Side-chain changes in a minibinder

The target is a histidine kinase/HSP90-like ATPase domain-containing protein from Coriobacteriaceae.

Target sequence: MTNSCPVCLTVQADPSFARLVRMTASNVAMLSSMSVDRIEDIRMAAEEAFIYACSTEPGADLSISFDVDSEHVGMTFELGDVAFAEPSEEDPTSAYVDLILGAVCDSYEKREDPATLVLMLKADV

Starting binder sequence: GEEARQAALAELDKILEERIGKLKSKKLKKIARQIRALARESIEKTDPDNPNLMEIIANIGGGVMARIVLFEQEQ

This is the structural model for those sequences.
Amino acid sequence: MTNSCPVCLTVQADPSFARLVRMTASNVAMLSSMSVDRIEDIRMAAEEAFIYACSTEPGADLSISFDVDSEHVGMTFELGDVAFAEPSEEDPTSAYVDLILGAVCDSYEKREDPATLVLMLKADV
Amino acid sequence: GEEARQAALAELDKILEERIGKLKSKKLKKIARQIRALARESIEKTDPDNPNLMEIIANIGGGVMARIVLFEQEQ
């Protein structure tokens, strides 16, 4: 499979854009052989990753890359020069993110330098 | 105090379970219950004599509720 980025979205890390991100992920997923349930998983993963990005770098430019073929949807969230937060007693947000993404994605990776969330979801084939 | 923290935990658990129980997807219920467990753990680690205790609990619980609302919208 030749990996190119058919859809690249740059938005400000502001929760007001969450619907745009969610709808874009859903529309990209329709290019694959995803079931309705997997498209719902893709929307949930995209929104959770985006909301996390908004909490990490509020107002920053956020680059989201979608990589799709008939069997896979990949989503790459470039968070920039930040560190992934450890959950704390007063803010368990990163733990919620890890749990949700781990449950719905077939793979979920946190890369550093720069901070990047890499998500992959397979179609039900 | 400890008594107030326990009362808040019981109330939060009741409210969340009522909404979680109405979710139709078994996958979403499982995820929602796991998130609730993380929230309970975080609240149990909070100092019960913290003057901002109820605000901290409300913020942690609010994060769980926000996600349950999204799960409700997916069904």

All structures and binding effects described here are computed rather than measured.

Q: In the first round, is the binder change Leu38Met a predicted upgrade?

A: No, a downgrade. Leu38, in the binder's second helix, rests against target Ala95, Tyr96 and Leu99. Methionine is also hydrophobic, but this variant cannot be placed reliably on the target, so the loss goes unexplained.

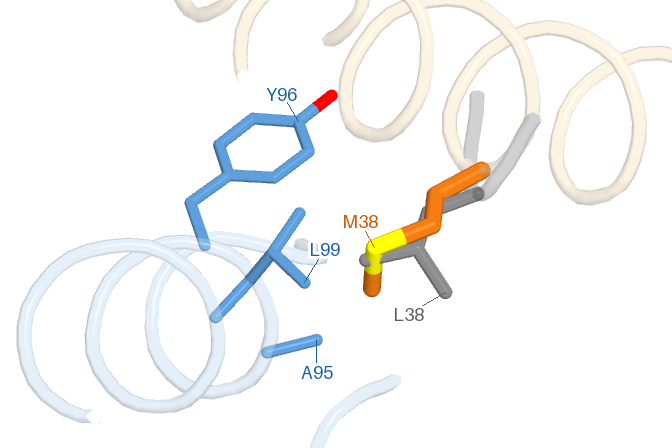
Leu38Met beside target Ala95, Tyr96 and Leu99, with the old side chain gray, the new one orange and target residues blue. Dashes in these pictures mark polar contacts in a single prediction; the text counts only contacts that most of the models share.

Q: Does the Ile35Phe variant gain or lose predicted affinity?

A: It loses predicted affinity. Binder Ile35, in the second helix, sits against target Tyr96 and Ile100. No dependable complex emerges with phenylalanine, whose ring may be too bulky here.

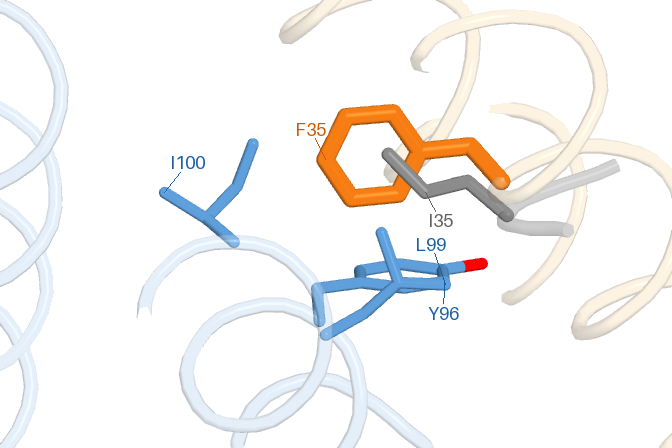
Ile35Phe with target Tyr96, Leu99 and Ile100.

Q: How does Glu74Asn affect the binder's recognition of the target?

A: Predicted recognition improves, and this variant becomes the baseline. Glu74, in the binder's third helix, forms a salt bridge with target Arg43, whereas asparagine only grazes target Glu40, Arg43 and Met44. Shedding a negative charge near an acidic surface may outweigh the lost bridge.

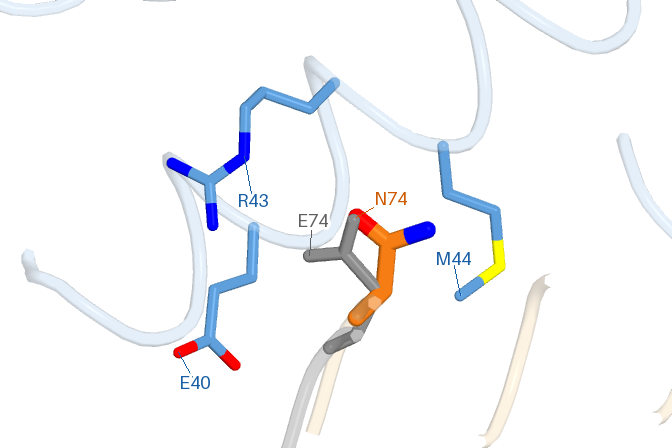
Glu74Asn with target Glu40, Arg43 and Met44.

Q: Is Ser42Arg neutral as far as binding goes?

A: No, it is predicted to be detrimental. Binder Ser42, in the second helix, lightly touches target Pro92. Arginine lies against target Pro87 and Pro92 and hydrogen-bonds to the backbone of Ser88. These added contacts do not explain the decline.

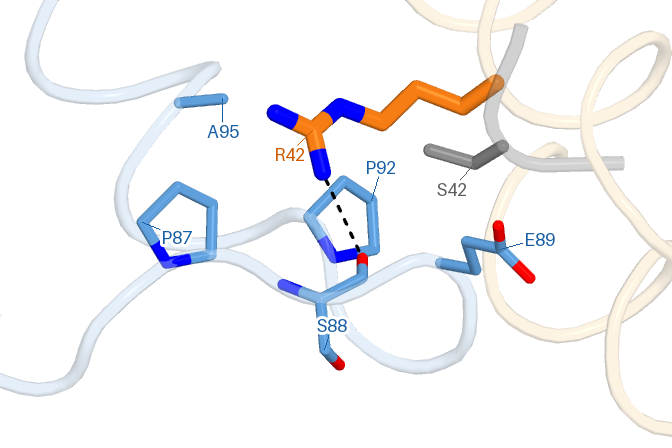
Ser42Arg with target Pro87, Ser88, Glu89, Pro92 and Ala95.

Q: Is the expected effect of Lys27Leu on affinity enhancing, neutral or detrimental?

A: Detrimental. Lys27, in the binder's second helix, forms a salt bridge with target Asp41, although it is also near the positive target Arg38. Leucine leaves the binding arrangement uncertain, suggesting that the bridge matters more than the repulsion.

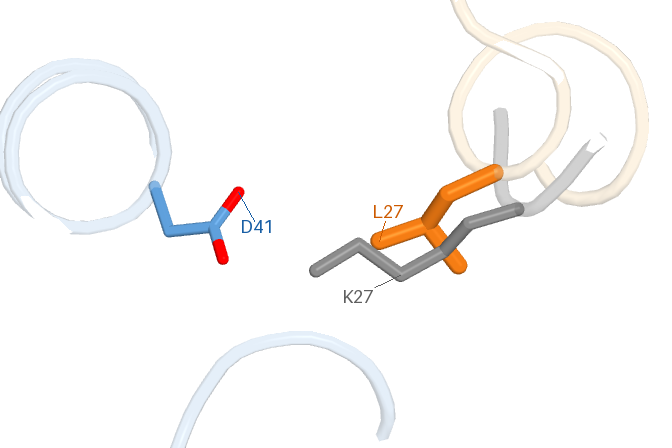
Lys27Leu with target Asp41.

Q: Does Leu70Asn help or hurt predicted binding?

A: Neither, so the baseline keeps Leu70. This third-helix leucine just brushes target Glu47, and asparagine makes a hydrogen bond to it. The bond may merely replace those that both groups would make with water.

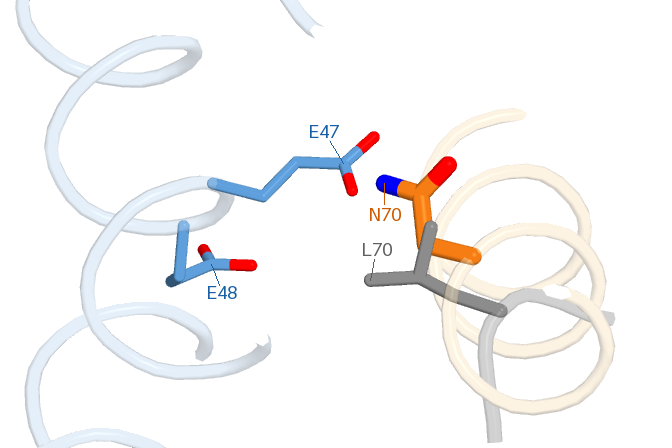
Leu70Asn with target Glu47 and Glu48.

Q: Is Gln34Trp an upgrade?

A: No, it is predicted to be a large downgrade. Binder Gln34, in the second helix, leans on target Leu99. Tryptophan might seem a good partner for leucine, but it yields no trustworthy complex, perhaps because its double ring lacks room.

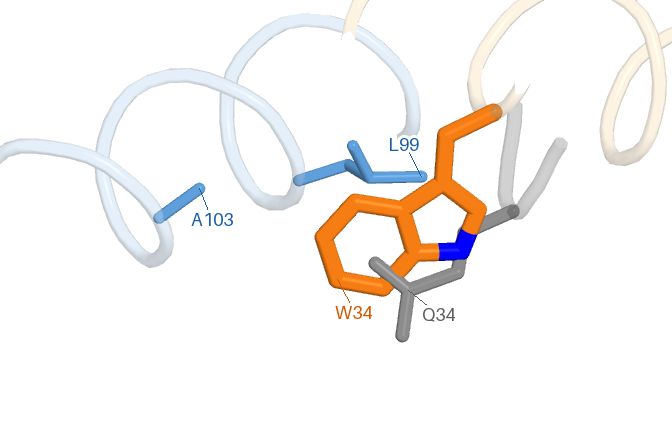
Gln34Trp with target Leu99 and Ala103.

Q: Does the Ile60Lys variant gain or lose affinity?

A: Its computed affinity falls sharply. Ile60, in the binder's third helix, nestles against target Pro92, and its backbone hydrogen-bonds to target Tyr96. The lysine variant has no reliable placement, and the cost of burying a charge is a plausible reason.

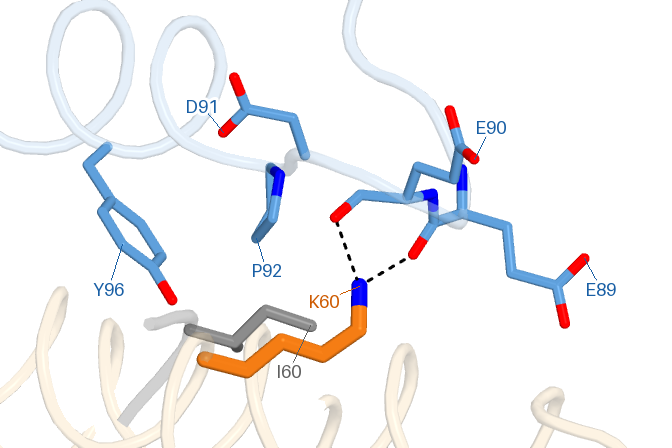
Ile60Lys with target Glu89, Glu90, Asp91, Pro92 and Tyr96.

Q: What does Asn59Tyr do to recognition of the target?

A: Modelled recognition improves, and the change joins the baseline. Binder Asn59, in the third helix, scarcely reaches target Glu90. The longer tyrosine both rests on target Asp91 and hydrogen-bonds to it. Elsewhere, binder Ile35 gains contact with target Leu99, binder Ser42 with target Pro92, and binder Asn74 adds a backbone hydrogen bond to target Arg43, so the benefit may not be purely local.

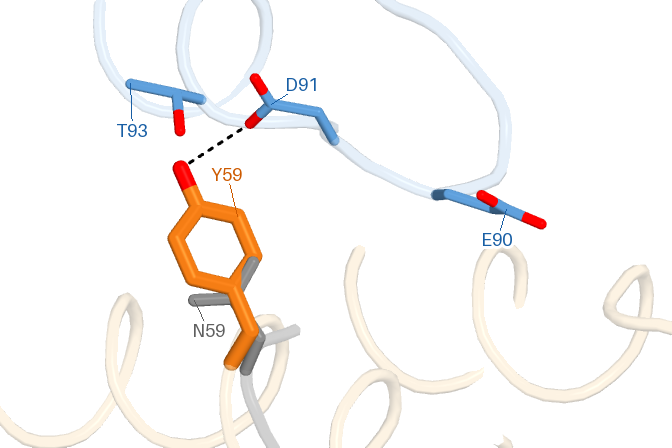
Asn59Tyr with target Glu90, Asp91 and Thr93.

Q: Is Asn74Trp a neutral change for binding?

A: No, it is predicted to be strongly detrimental. In this baseline, binder Asn74 hydrogen-bonds to target Arg43 and Glu47 and touches Arg43 and Met44. Tryptophan lies against target Met44 and Glu47 without those bonds. Binder Lys27 and Ser42 gain contacts, but binder Ile35 loses target Leu99 and binder Leu70 loses target Glu47. The bulky ring may shift how the binder sits.

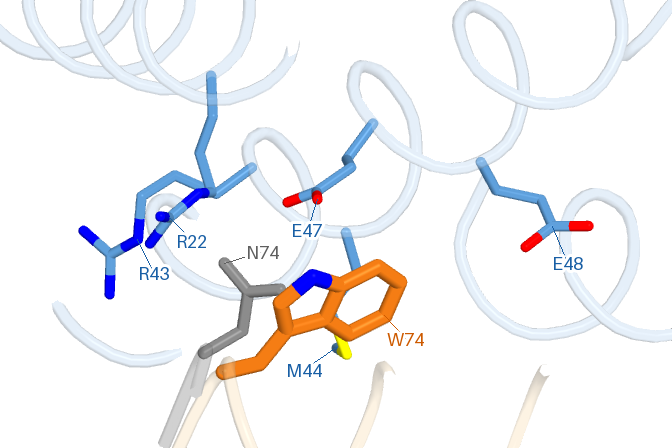
Asn74Trp with target Arg22, Arg43, Met44, Glu47 and Glu48.

Q: How would you classify the predicted effect of Ile35Leu on affinity: enhancing, neutral or detrimental?

A: Enhancing, and the change is carried forward. Both side chains meet target Tyr96, Leu99 and Ile100. Binder Ser42 gains a hydrogen bond to the backbone of target Glu89, while binder Ala39 loses target Tyr96 and binder Asn74 loses its backbone bond to target Arg43. Given the phenylalanine result, shape probably matters, with leucine's branching fitting this hydrophobic patch best of the three.

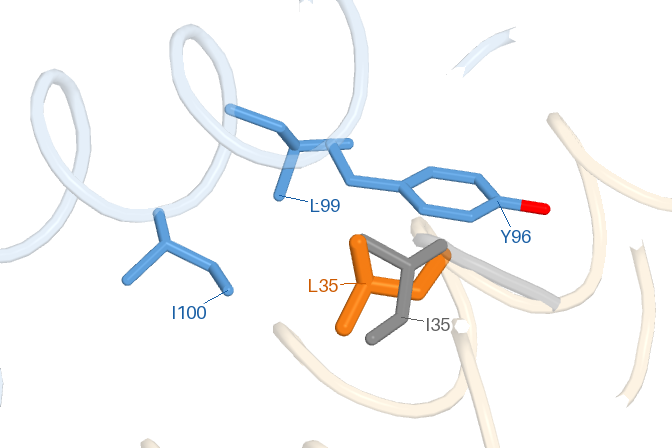
Ile35Leu with target Tyr96, Leu99 and Ile100.

Q: Does Tyr59Asn help or hurt?

A: Neither, by prediction, and Tyr59 stays. Restoring asparagine removes hydrogen bonds to target Asp91 and Thr93, and binder Ser42 loses its hold on target Glu89 and Pro92. The contacts do not explain why this costs so little, and the round casts doubt on how much tyrosine contributes in this baseline.

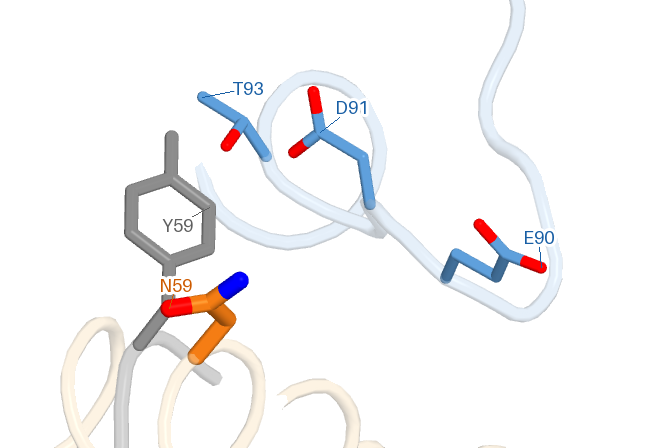
Tyr59Asn with target Glu90, Asp91 and Thr93.

Q: Is Leu38Arg a predicted upgrade?

A: No, more of a sidegrade, so leucine remains. Arginine covers the same target residues, Ala95, Tyr96 and Leu99, presumably with the hydrocarbon part of its side chain. Since methionine fares worse in an earlier baseline, hydrophobicity alone does not seem to govern this position.

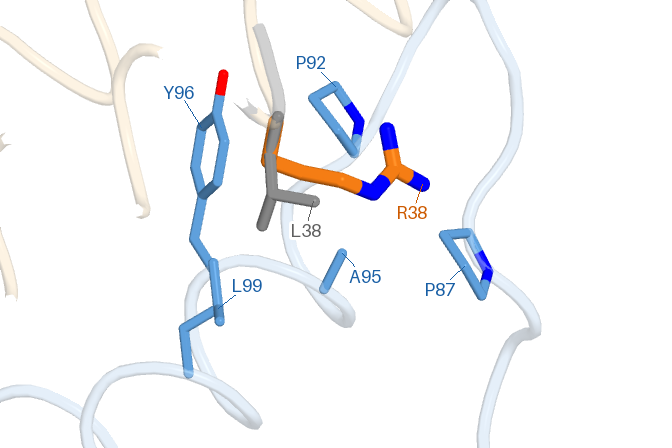
Leu38Arg with target Pro87, Pro92, Ala95, Tyr96 and Leu99.

Q: Does the Asn74Gln variant gain or lose affinity?

A: Neither; predicted affinity is about the same, and binder Asn74 is kept. Asparagine now only skims target Glu40 and Arg43, as glutamine does Glu40 and Met44. Either uncharged amide appears acceptable.

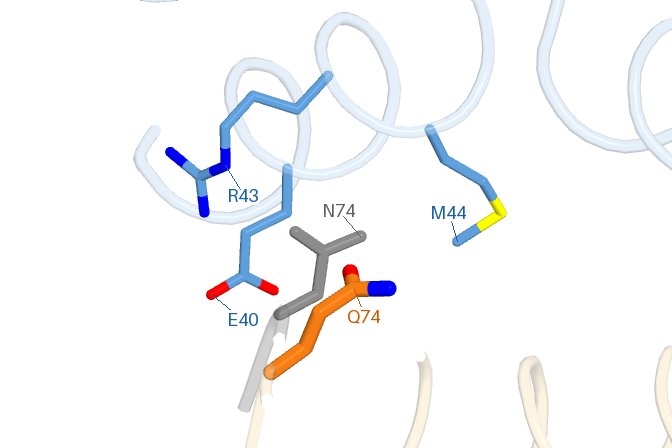
Asn74Gln with target Glu40, Arg43 and Met44.

Q: How does Thr46Leu affect recognition of the target?

A: Predicted recognition improves, giving a new baseline. Thr46, in a binder loop, hardly meets target Glu89, while leucine settles against both Glu89 and Glu90, probably along their nonpolar stems. Binder Ser42 trades its hydrogen bond to the backbone of target Glu89 for packing against that residue.

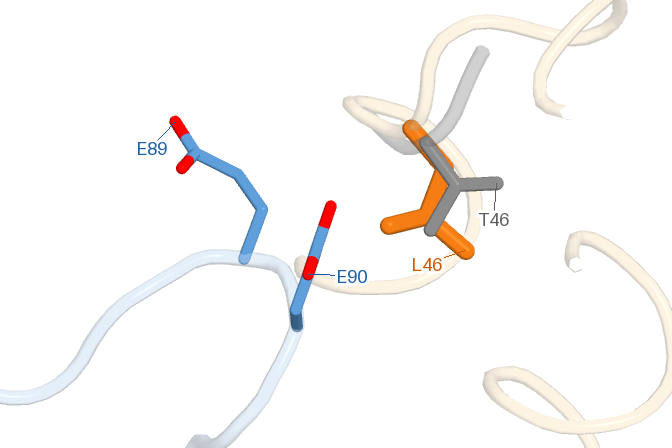
Thr46Leu with target Glu89 and Glu90.

Q: Is Arg36Met neutral as far as predicted binding goes?

A: Yes, neutral, and the baseline stands. Neither side chain at this second-helix position makes lasting contact with the target. A hydrogen bond appears between binder Asn74 and target Glu47, without evident benefit.

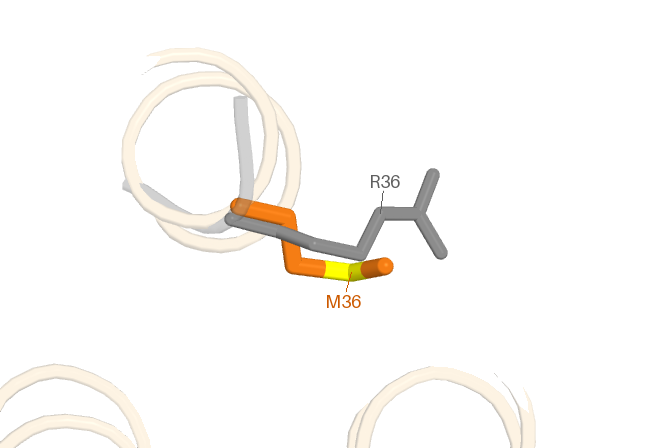
Arg36Met, with no target residue near enough to draw.

The best design in the series is Ile35Leu + Thr46Leu + Asn59Tyr + Glu74Asn. It ranks far above the start in the predictions, and its interface is modelled with confidence.

Its sequence is: GEEARQAALAELDKILEERIGKLKSKKLKKIARQLRALARESIEKLDPDNPNLMEIIAYIGGGVMARIVLFEQNQ

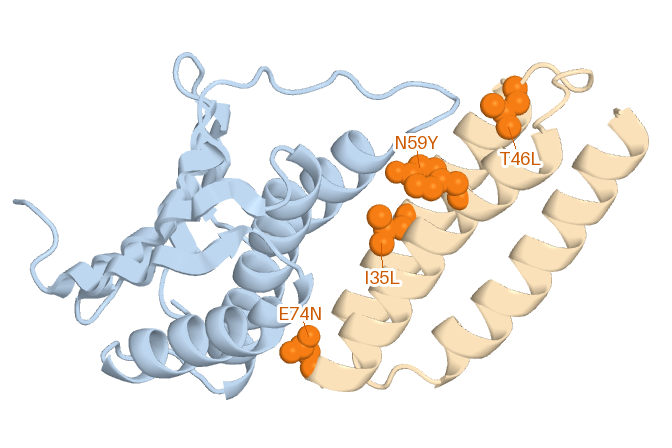
The final complex, with the target pale blue, the binder pale orange and side chains that differ from the start as orange spheres.

The predictions favor a binder that covers target Tyr96, Leu99 and Ile100 with well-fitting aliphatic side chains, including Leu35, Leu38 and Val64, though arginine is tolerated at 38. Binder Gln34 flanks this patch, and Ile60 supplies a nonpolar partner for target Pro92. Along the target's acidic loop, Glu89 to Asp91, they favor binder Leu46 and, less certainly, Tyr59.

They also favor lysine at binder position 27, opposite target Asp41, and an uncharged amide at 74. Binder Arg67 pairs with target Glu48, and binder Leu28 and Phe71 cover target Met44, though no round tests these. The changes to avoid are bulky rings at binder positions 34, 35 and 74, lysine at 60, arginine at 42, methionine at 38 and leucine at 27.